The target was a NUDIX domain-containing protein from Cytophagales.

Target sequence: MMPREQKILPAVSAAIFNDQGHVLLQQRRDTGKWCIISGHVEFGETVEDAMLREIREEINTAAEIIRLIGVYSMPAFATYDHTDHRVQYITSYFEVKLLEVPDISFTNAETRAWRFFSPDALPADLDQVNPYWLVDALNKQSVFIR

Starting binder: MKKITKEEAEKALENLDDYEYVKEFAKKFRIPPGKDIEGIEDEELREQAIKYYVDAVRLMILHLVFN

None of these binders was made or assayed; all structures and binding effects are predictions.

Trial 1 applied p.Gly34Leu to a binder loop glycine with no steady target contact. Predicted affinity decreased, so the starting design remained the parent, the best design so far. Leu34 only grazed target Phe77, perhaps too little to repay the loss of glycine's backbone freedom.

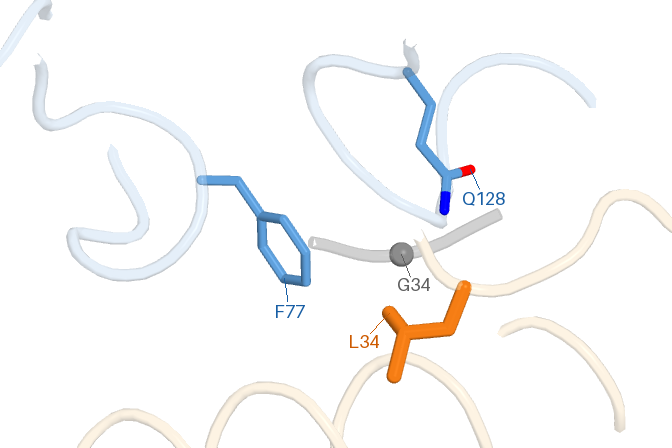
The p.Gly34Leu swap near target Phe77 and Gln128, with the old residue gray, the new one orange and the target blue. Here and below, any dashes link polar atoms that lie close in one sampled model; the discussion ignores those that don't recur across predictions.

Trial 2 made p.Tyr52Asp in the binder's third helix, where tyrosine lay against target Met74, Phe77, Tyr132 and Arg146. The swap was computed to be favorable and was carried forward. Asp52 kept only target Phe77 and Tyr132, and binder Pro33 lost target Leu126. These losses did not explain the gain, though the smaller side chain may have eased crowding.

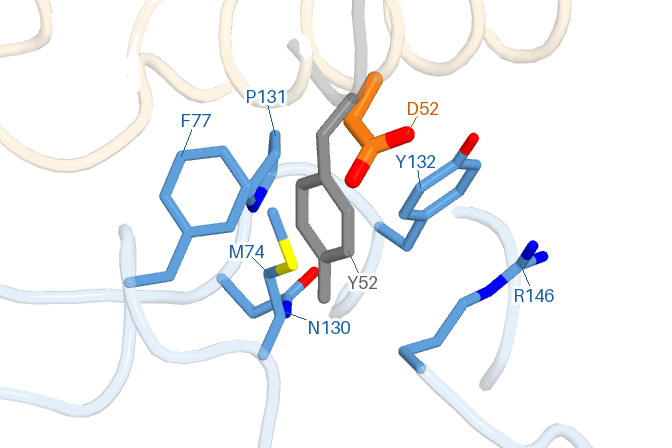
The p.Tyr52Asp swap among target Met74, Phe77, Tyr132 and Arg146.

Trial 3, p.Lys35Tyr, replaced a loop lysine hydrogen-bonded to the backbone of target Thr79. Predicted affinity was essentially unchanged, and the parent stayed. Tyr35 met target Phe77, Gln128, Val129 and Pro131 and hydrogen-bonded to the Val129 backbone. Binder Ile37 lost target Phe77, possibly offsetting those gains.

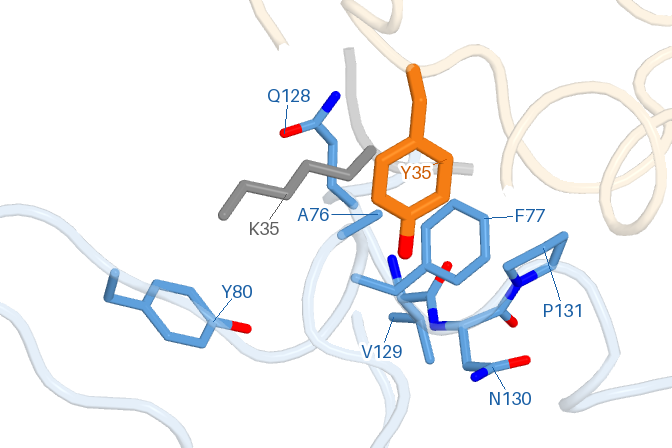
The p.Lys35Tyr swap with target Phe77, Gln128, Val129 and Pro131.

Trial 4 repeated p.Lys35Tyr together with p.Pro33Ser, at a loop proline that brushed target Val129. Predicted affinity increased, and both swaps entered the parent. Ser33 made no steady contact, while Tyr35 added target Asn130 to its trial 3 contacts. Binder Ile37 kept target Phe77, although binder Asp52 lost it. Since tyrosine alone had been neutral, serine may have helped by letting the loop settle around the ring.

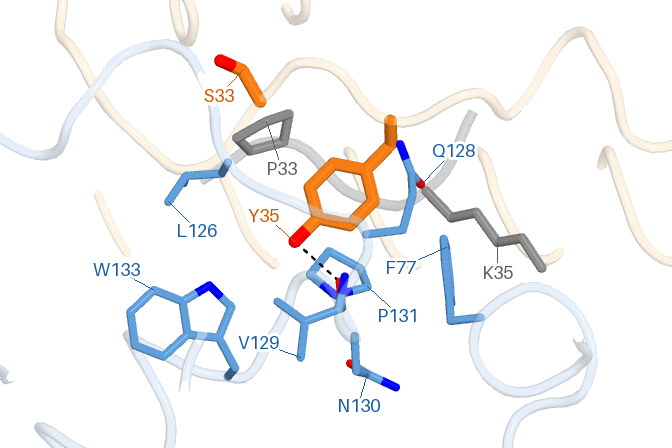
The p.Lys35Tyr and p.Pro33Ser swaps near target Phe77, Leu126 and Gln128 through Pro131.

Trial 5 introduced p.Leu45Asp in the third helix, where leucine covered target Met74, Pro75 and Ala76. It was computed to be unfavorable and was dropped. Asp45 held no steady contact, probably because a short, charged side chain suited this nonpolar patch poorly.

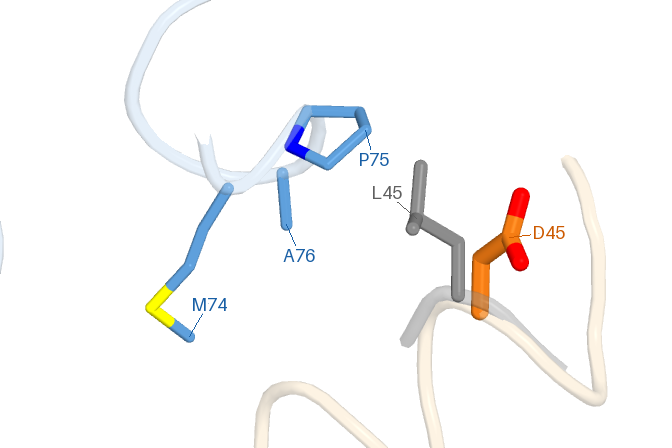
The p.Leu45Asp swap beside target Met74, Pro75 and Ala76.

Trial 6 combined p.Arg30Met and p.Tyr35Lys. Binder loop residue Arg30 had touched target Ala121 and hydrogen-bonded to the Leu122 backbone; binder Tyr35 had spanned target Phe77 and Gln128 through Pro131. Predicted affinity decreased, and neither swap was kept. Met30 disengaged, Lys35 reached only target Phe77 and Gln128, and binder Pro32 lost target Leu134. Either position's missing hydrogen bond could have contributed.

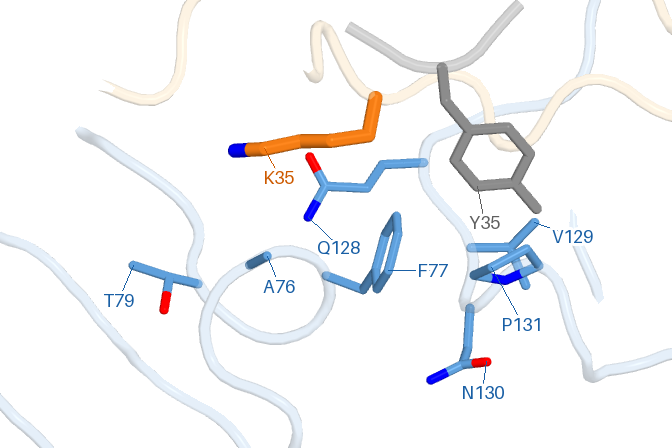
The p.Tyr35Lys swap with target Phe77 and Gln128 through Pro131.

Trial 7 made p.Ile40Leu at a loop residue resting on target Ala76. The swap was computed to be neutral and was not retained. Leu40 kept that contact, suggesting that either nonpolar shape fitted.

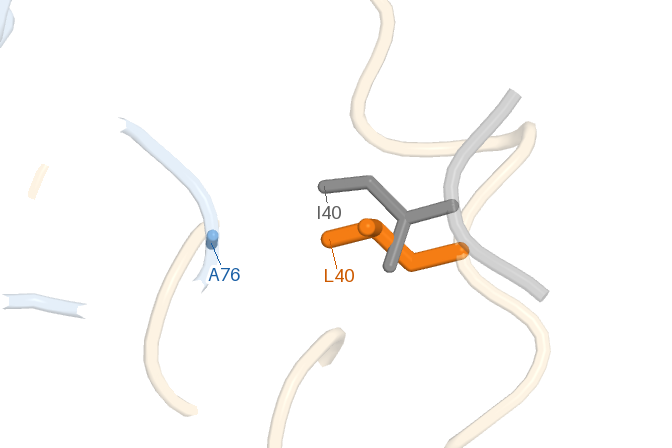
The p.Ile40Leu swap next to target Ala76.

Trial 8, p.Pro32Leu, replaced a loop proline nestled among target Leu122, Leu126, Trp133 and Leu134. Predicted affinity held about level, leaving the parent in place. Leu32 touched target Pro131 instead, and binder Ser33 hydrogen-bonded to the target Ala124 backbone. These gains may have balanced the loss of binder Arg30's hydrogen bond and of contacts from binder Ile37 and Leu45 to target Phe77 and Ala76, respectively.

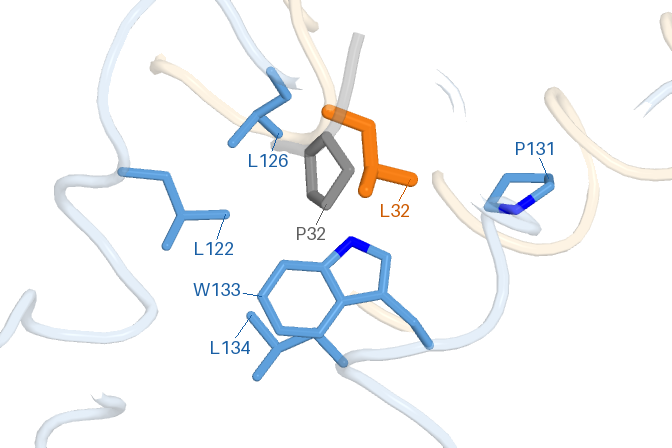
The p.Pro32Leu swap amid target Leu122, Leu126, Pro131, Trp133 and Leu134.

Trial 9 paired p.Arg30Trp, at the arginine bonded to target Leu122, with p.Tyr53Gln, at a helix residue skimming target Pro131. Predicted affinity decreased sharply, and the pair was discarded. Trp30 touched target Leu122 without the hydrogen bond, and Gln53 remained peripheral. Binder Pro32 lost target Leu122 and Leu134, and binder Tyr35 lost target Pro131, suggesting a displaced loop for which either swap could have been responsible.

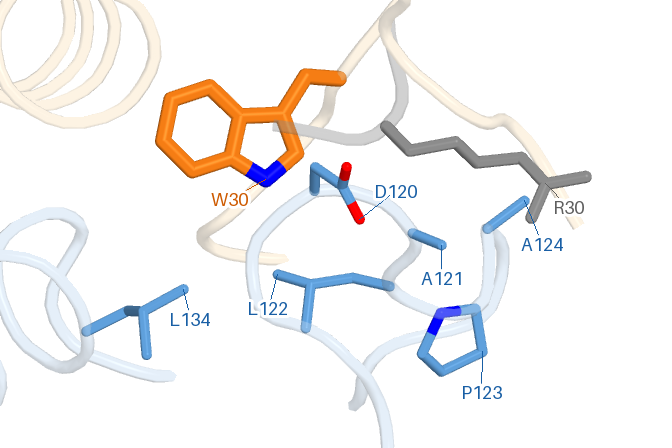
The p.Arg30Trp swap near target Ala121, Leu122 and Leu134.

Trial 10 placed p.Ala56Tyr in the third helix, where alanine sat against target Pro131 and Tyr132. It was computed to be strongly unfavorable and was rejected. The binder could no longer be placed reliably, likely because the ring overfilled a space suited to a methyl group.

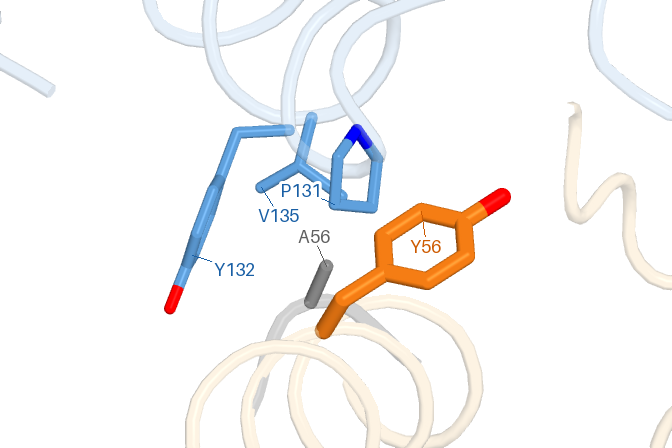
The p.Ala56Tyr swap with target Pro131, Tyr132 and Val135.

Trial 11, p.Gln48Thr, shortened a helix side chain touching target Met74. Predicted affinity scarcely moved, and the parent stood. Thr48 still reached the methionine, so that contact apparently did not require glutamine's length.

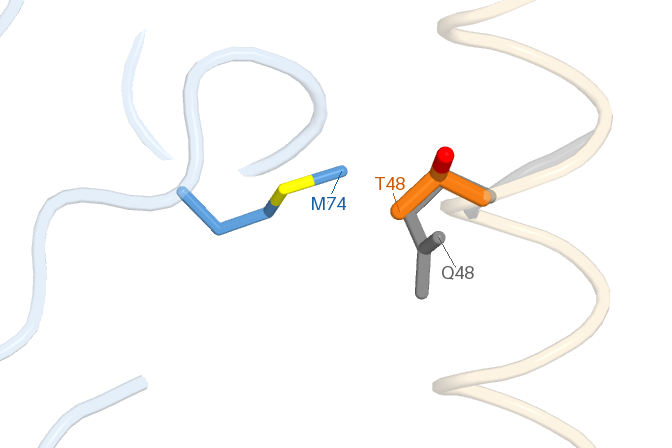
The p.Gln48Thr swap beside target Met74.

Trial 12 joined p.Leu45Arg, on the target's Met74 to Ala76 patch, with p.Asp55Asn, at a helix residue that leaned on and hydrogen-bonded to target Tyr132. The pair was computed to be unfavorable and was set aside. Arg45 kept only target Pro75 and approached target Arg86, Asn55 kept only the hydrogen bond, and binder Gln48 lost target Met74. Repulsion between the arginines and poorer packing were plausible causes, though the swaps were not separated.

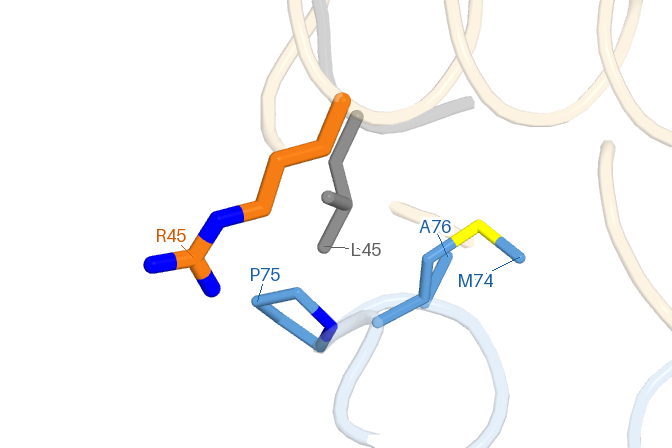
The p.Leu45Arg swap against target Met74, Pro75 and Ala76.

Trial 13 combined p.Asp36Glu, at a loop residue grazing target Gln128, with p.Leu45Gly, on the same nonpolar patch as before. Predicted affinity decreased, and both were dropped. Glu36 gained a backbone-mediated hydrogen bond with target Gln128, but Gly45 hardly reached target Ala76. Lost leucine packing probably dominated, consistent with trial 5.

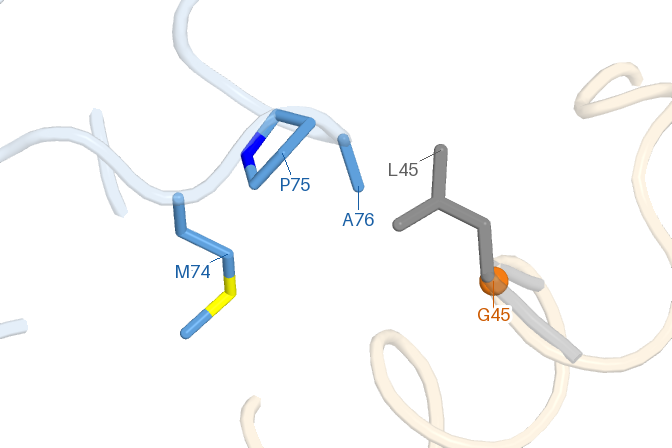
The p.Leu45Gly swap facing target Met74, Pro75 and Ala76.

Trial 14 made p.Arg30Glu, beside target Ala121 and Leu122, and p.Leu59Phe, at a helix contact with target Tyr132 and Val135. Predicted affinity decreased steeply, so the parent stayed. Glu30 touched target Ala124 with no hydrogen bond, while Phe59 kept leucine's partners. Binder Pro32 lost target Leu122, and binder Leu64 lost target Asp120. Charge reversal, added bulk or both may have shifted the binder.

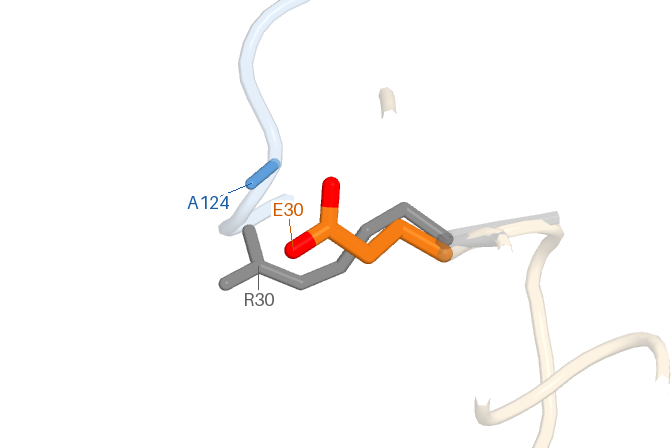
The p.Arg30Glu swap near target Ala124, with the old binder overlaid on the new pose.

Trial 15 paired p.Gln48Met, at the contact with target Met74, and p.Ala56Lys, facing target Pro131 and Tyr132. The combination was computed to be strongly unfavorable and was discarded. No dependable binding geometry emerged. Crowding at binder position 56 was the likelier cause, given trial 10, although methionine was not tried alone.

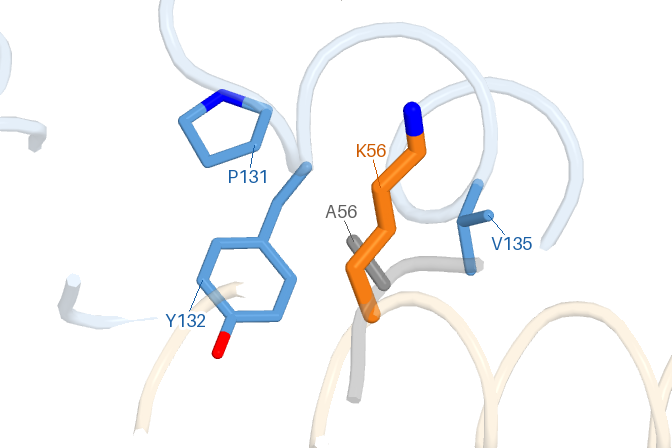
The p.Ala56Lys swap with target Pro131, Tyr132 and Val135.

Trial 16 introduced p.Tyr53Arg, at the fringe of target Pro131, and p.Ala56Gly, at the contact with target Pro131 and Tyr132. Predicted affinity decreased, and neither was retained. Both new residues made only glancing contact, and binder Tyr35 lost target Val129 and Pro131, including its hydrogen bond. Removing the methyl group may have loosened the fit, though arginine could also have contributed.

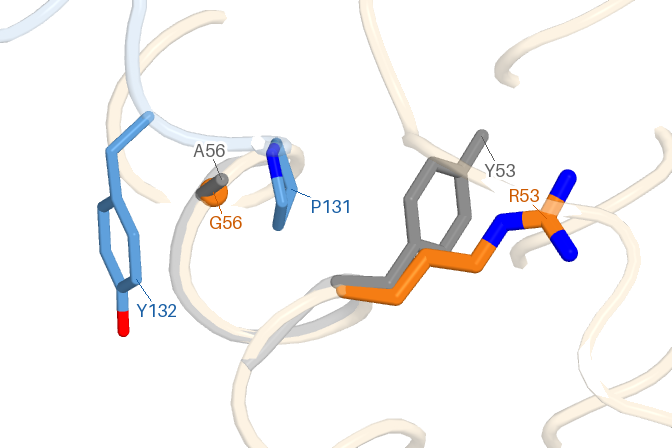
The p.Ala56Gly and p.Tyr53Arg swaps beside target Pro131 and Tyr132.

Trial 17 applied p.Arg30Ile and p.Tyr35Asp to the loop residues bonded to the target backbone at Leu122 and Val129. The pair was computed to be unfavorable and was dropped. Ile30 touched target Leu122 and Ala124, while Asp35 merely brushed target Gln128. Losing the hydrogen bonds and the broad aromatic surface probably outweighed isoleucine's packing.

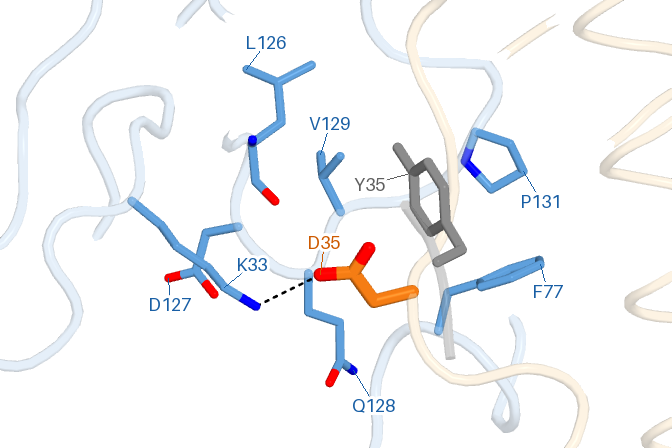
The p.Tyr35Asp swap near target Phe77, Gln128, Val129 and Pro131.

Trial 18, p.Met60Tyr, replaced a helix methionine lying across target Leu134, Val135 and Leu138. Predicted affinity decreased greatly, and methionine stayed. Tyr60 retained only target Leu134, while binder Ile37 and Leu64 lost target Phe77 and Asp120, respectively. The rigid ring likely could not follow this surface as a flexible chain had.

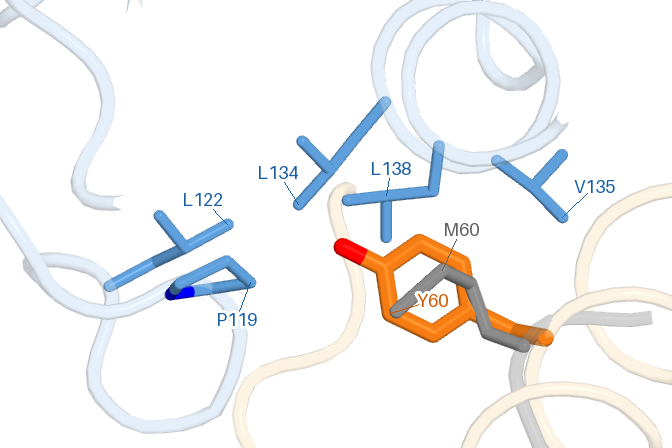
The p.Met60Tyr swap among target Leu134, Val135 and Leu138.

Trial 19 made p.Arg30Gly alone, removing the side chain that engaged target Ala121 and Leu122. It was computed to be unfavorable and was not kept. Gly30 only skimmed target Leu122, supporting the inference that arginine's reach and hydrogen bond mattered.

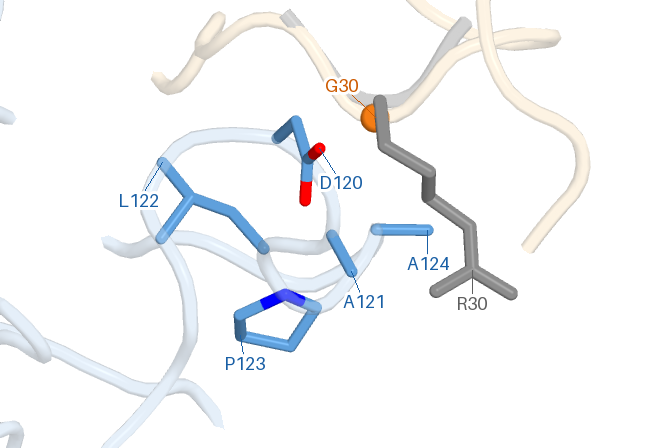
The p.Arg30Gly swap alongside target Asp120 through Ala124.

The best design overall came from trial 4 and carried p.Pro33Ser, p.Lys35Tyr and p.Tyr52Asp. Its interface was confidently modelled, and its predicted affinity was far above that of the start.

Final binder: MKKITKEEAEKALENLDDYEYVKEFAKKFRIPSGYDIEGIEDEELREQAIKDYVDAVRLMILHLVFN

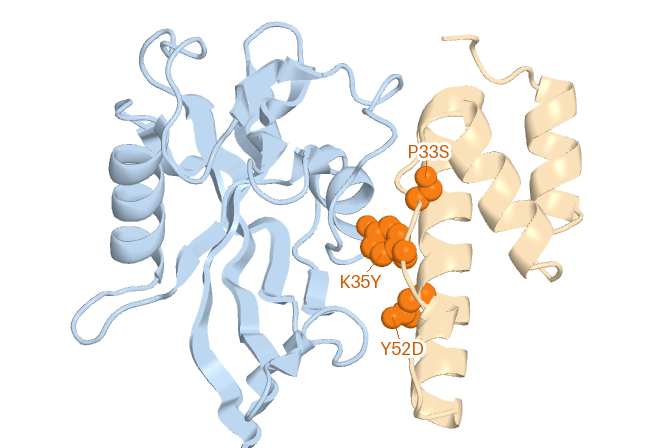
The final complex, with the target pale blue, the binder pale orange and the side chains changed from the start as orange spheres.

Taken together, the predictions favored a helix presenting closely fitted nonpolar side chains: binder Leu45 on target Met74 to Ala76, a small Ala56 against target Pro131 and Tyr132, and a flexible Met60 across target Leu134, Val135 and Leu138. Binder Asp55 and Leu59 also engaged target Tyr132, though neither was changed alone, and aspartate was preferred to tyrosine at binder position 52. In the binder loop, they favored Arg30 and Tyr35, each hydrogen-bonding to the target backbone, with tyrosine paying off when accompanied by Ser33. Binder positions 32, 40 and 48 tolerated the single swaps tried. The predictions argued against large residues at binder position 56, tyrosine at 60, leucine at 34, charge or glycine at 45, and giving up arginine at 30.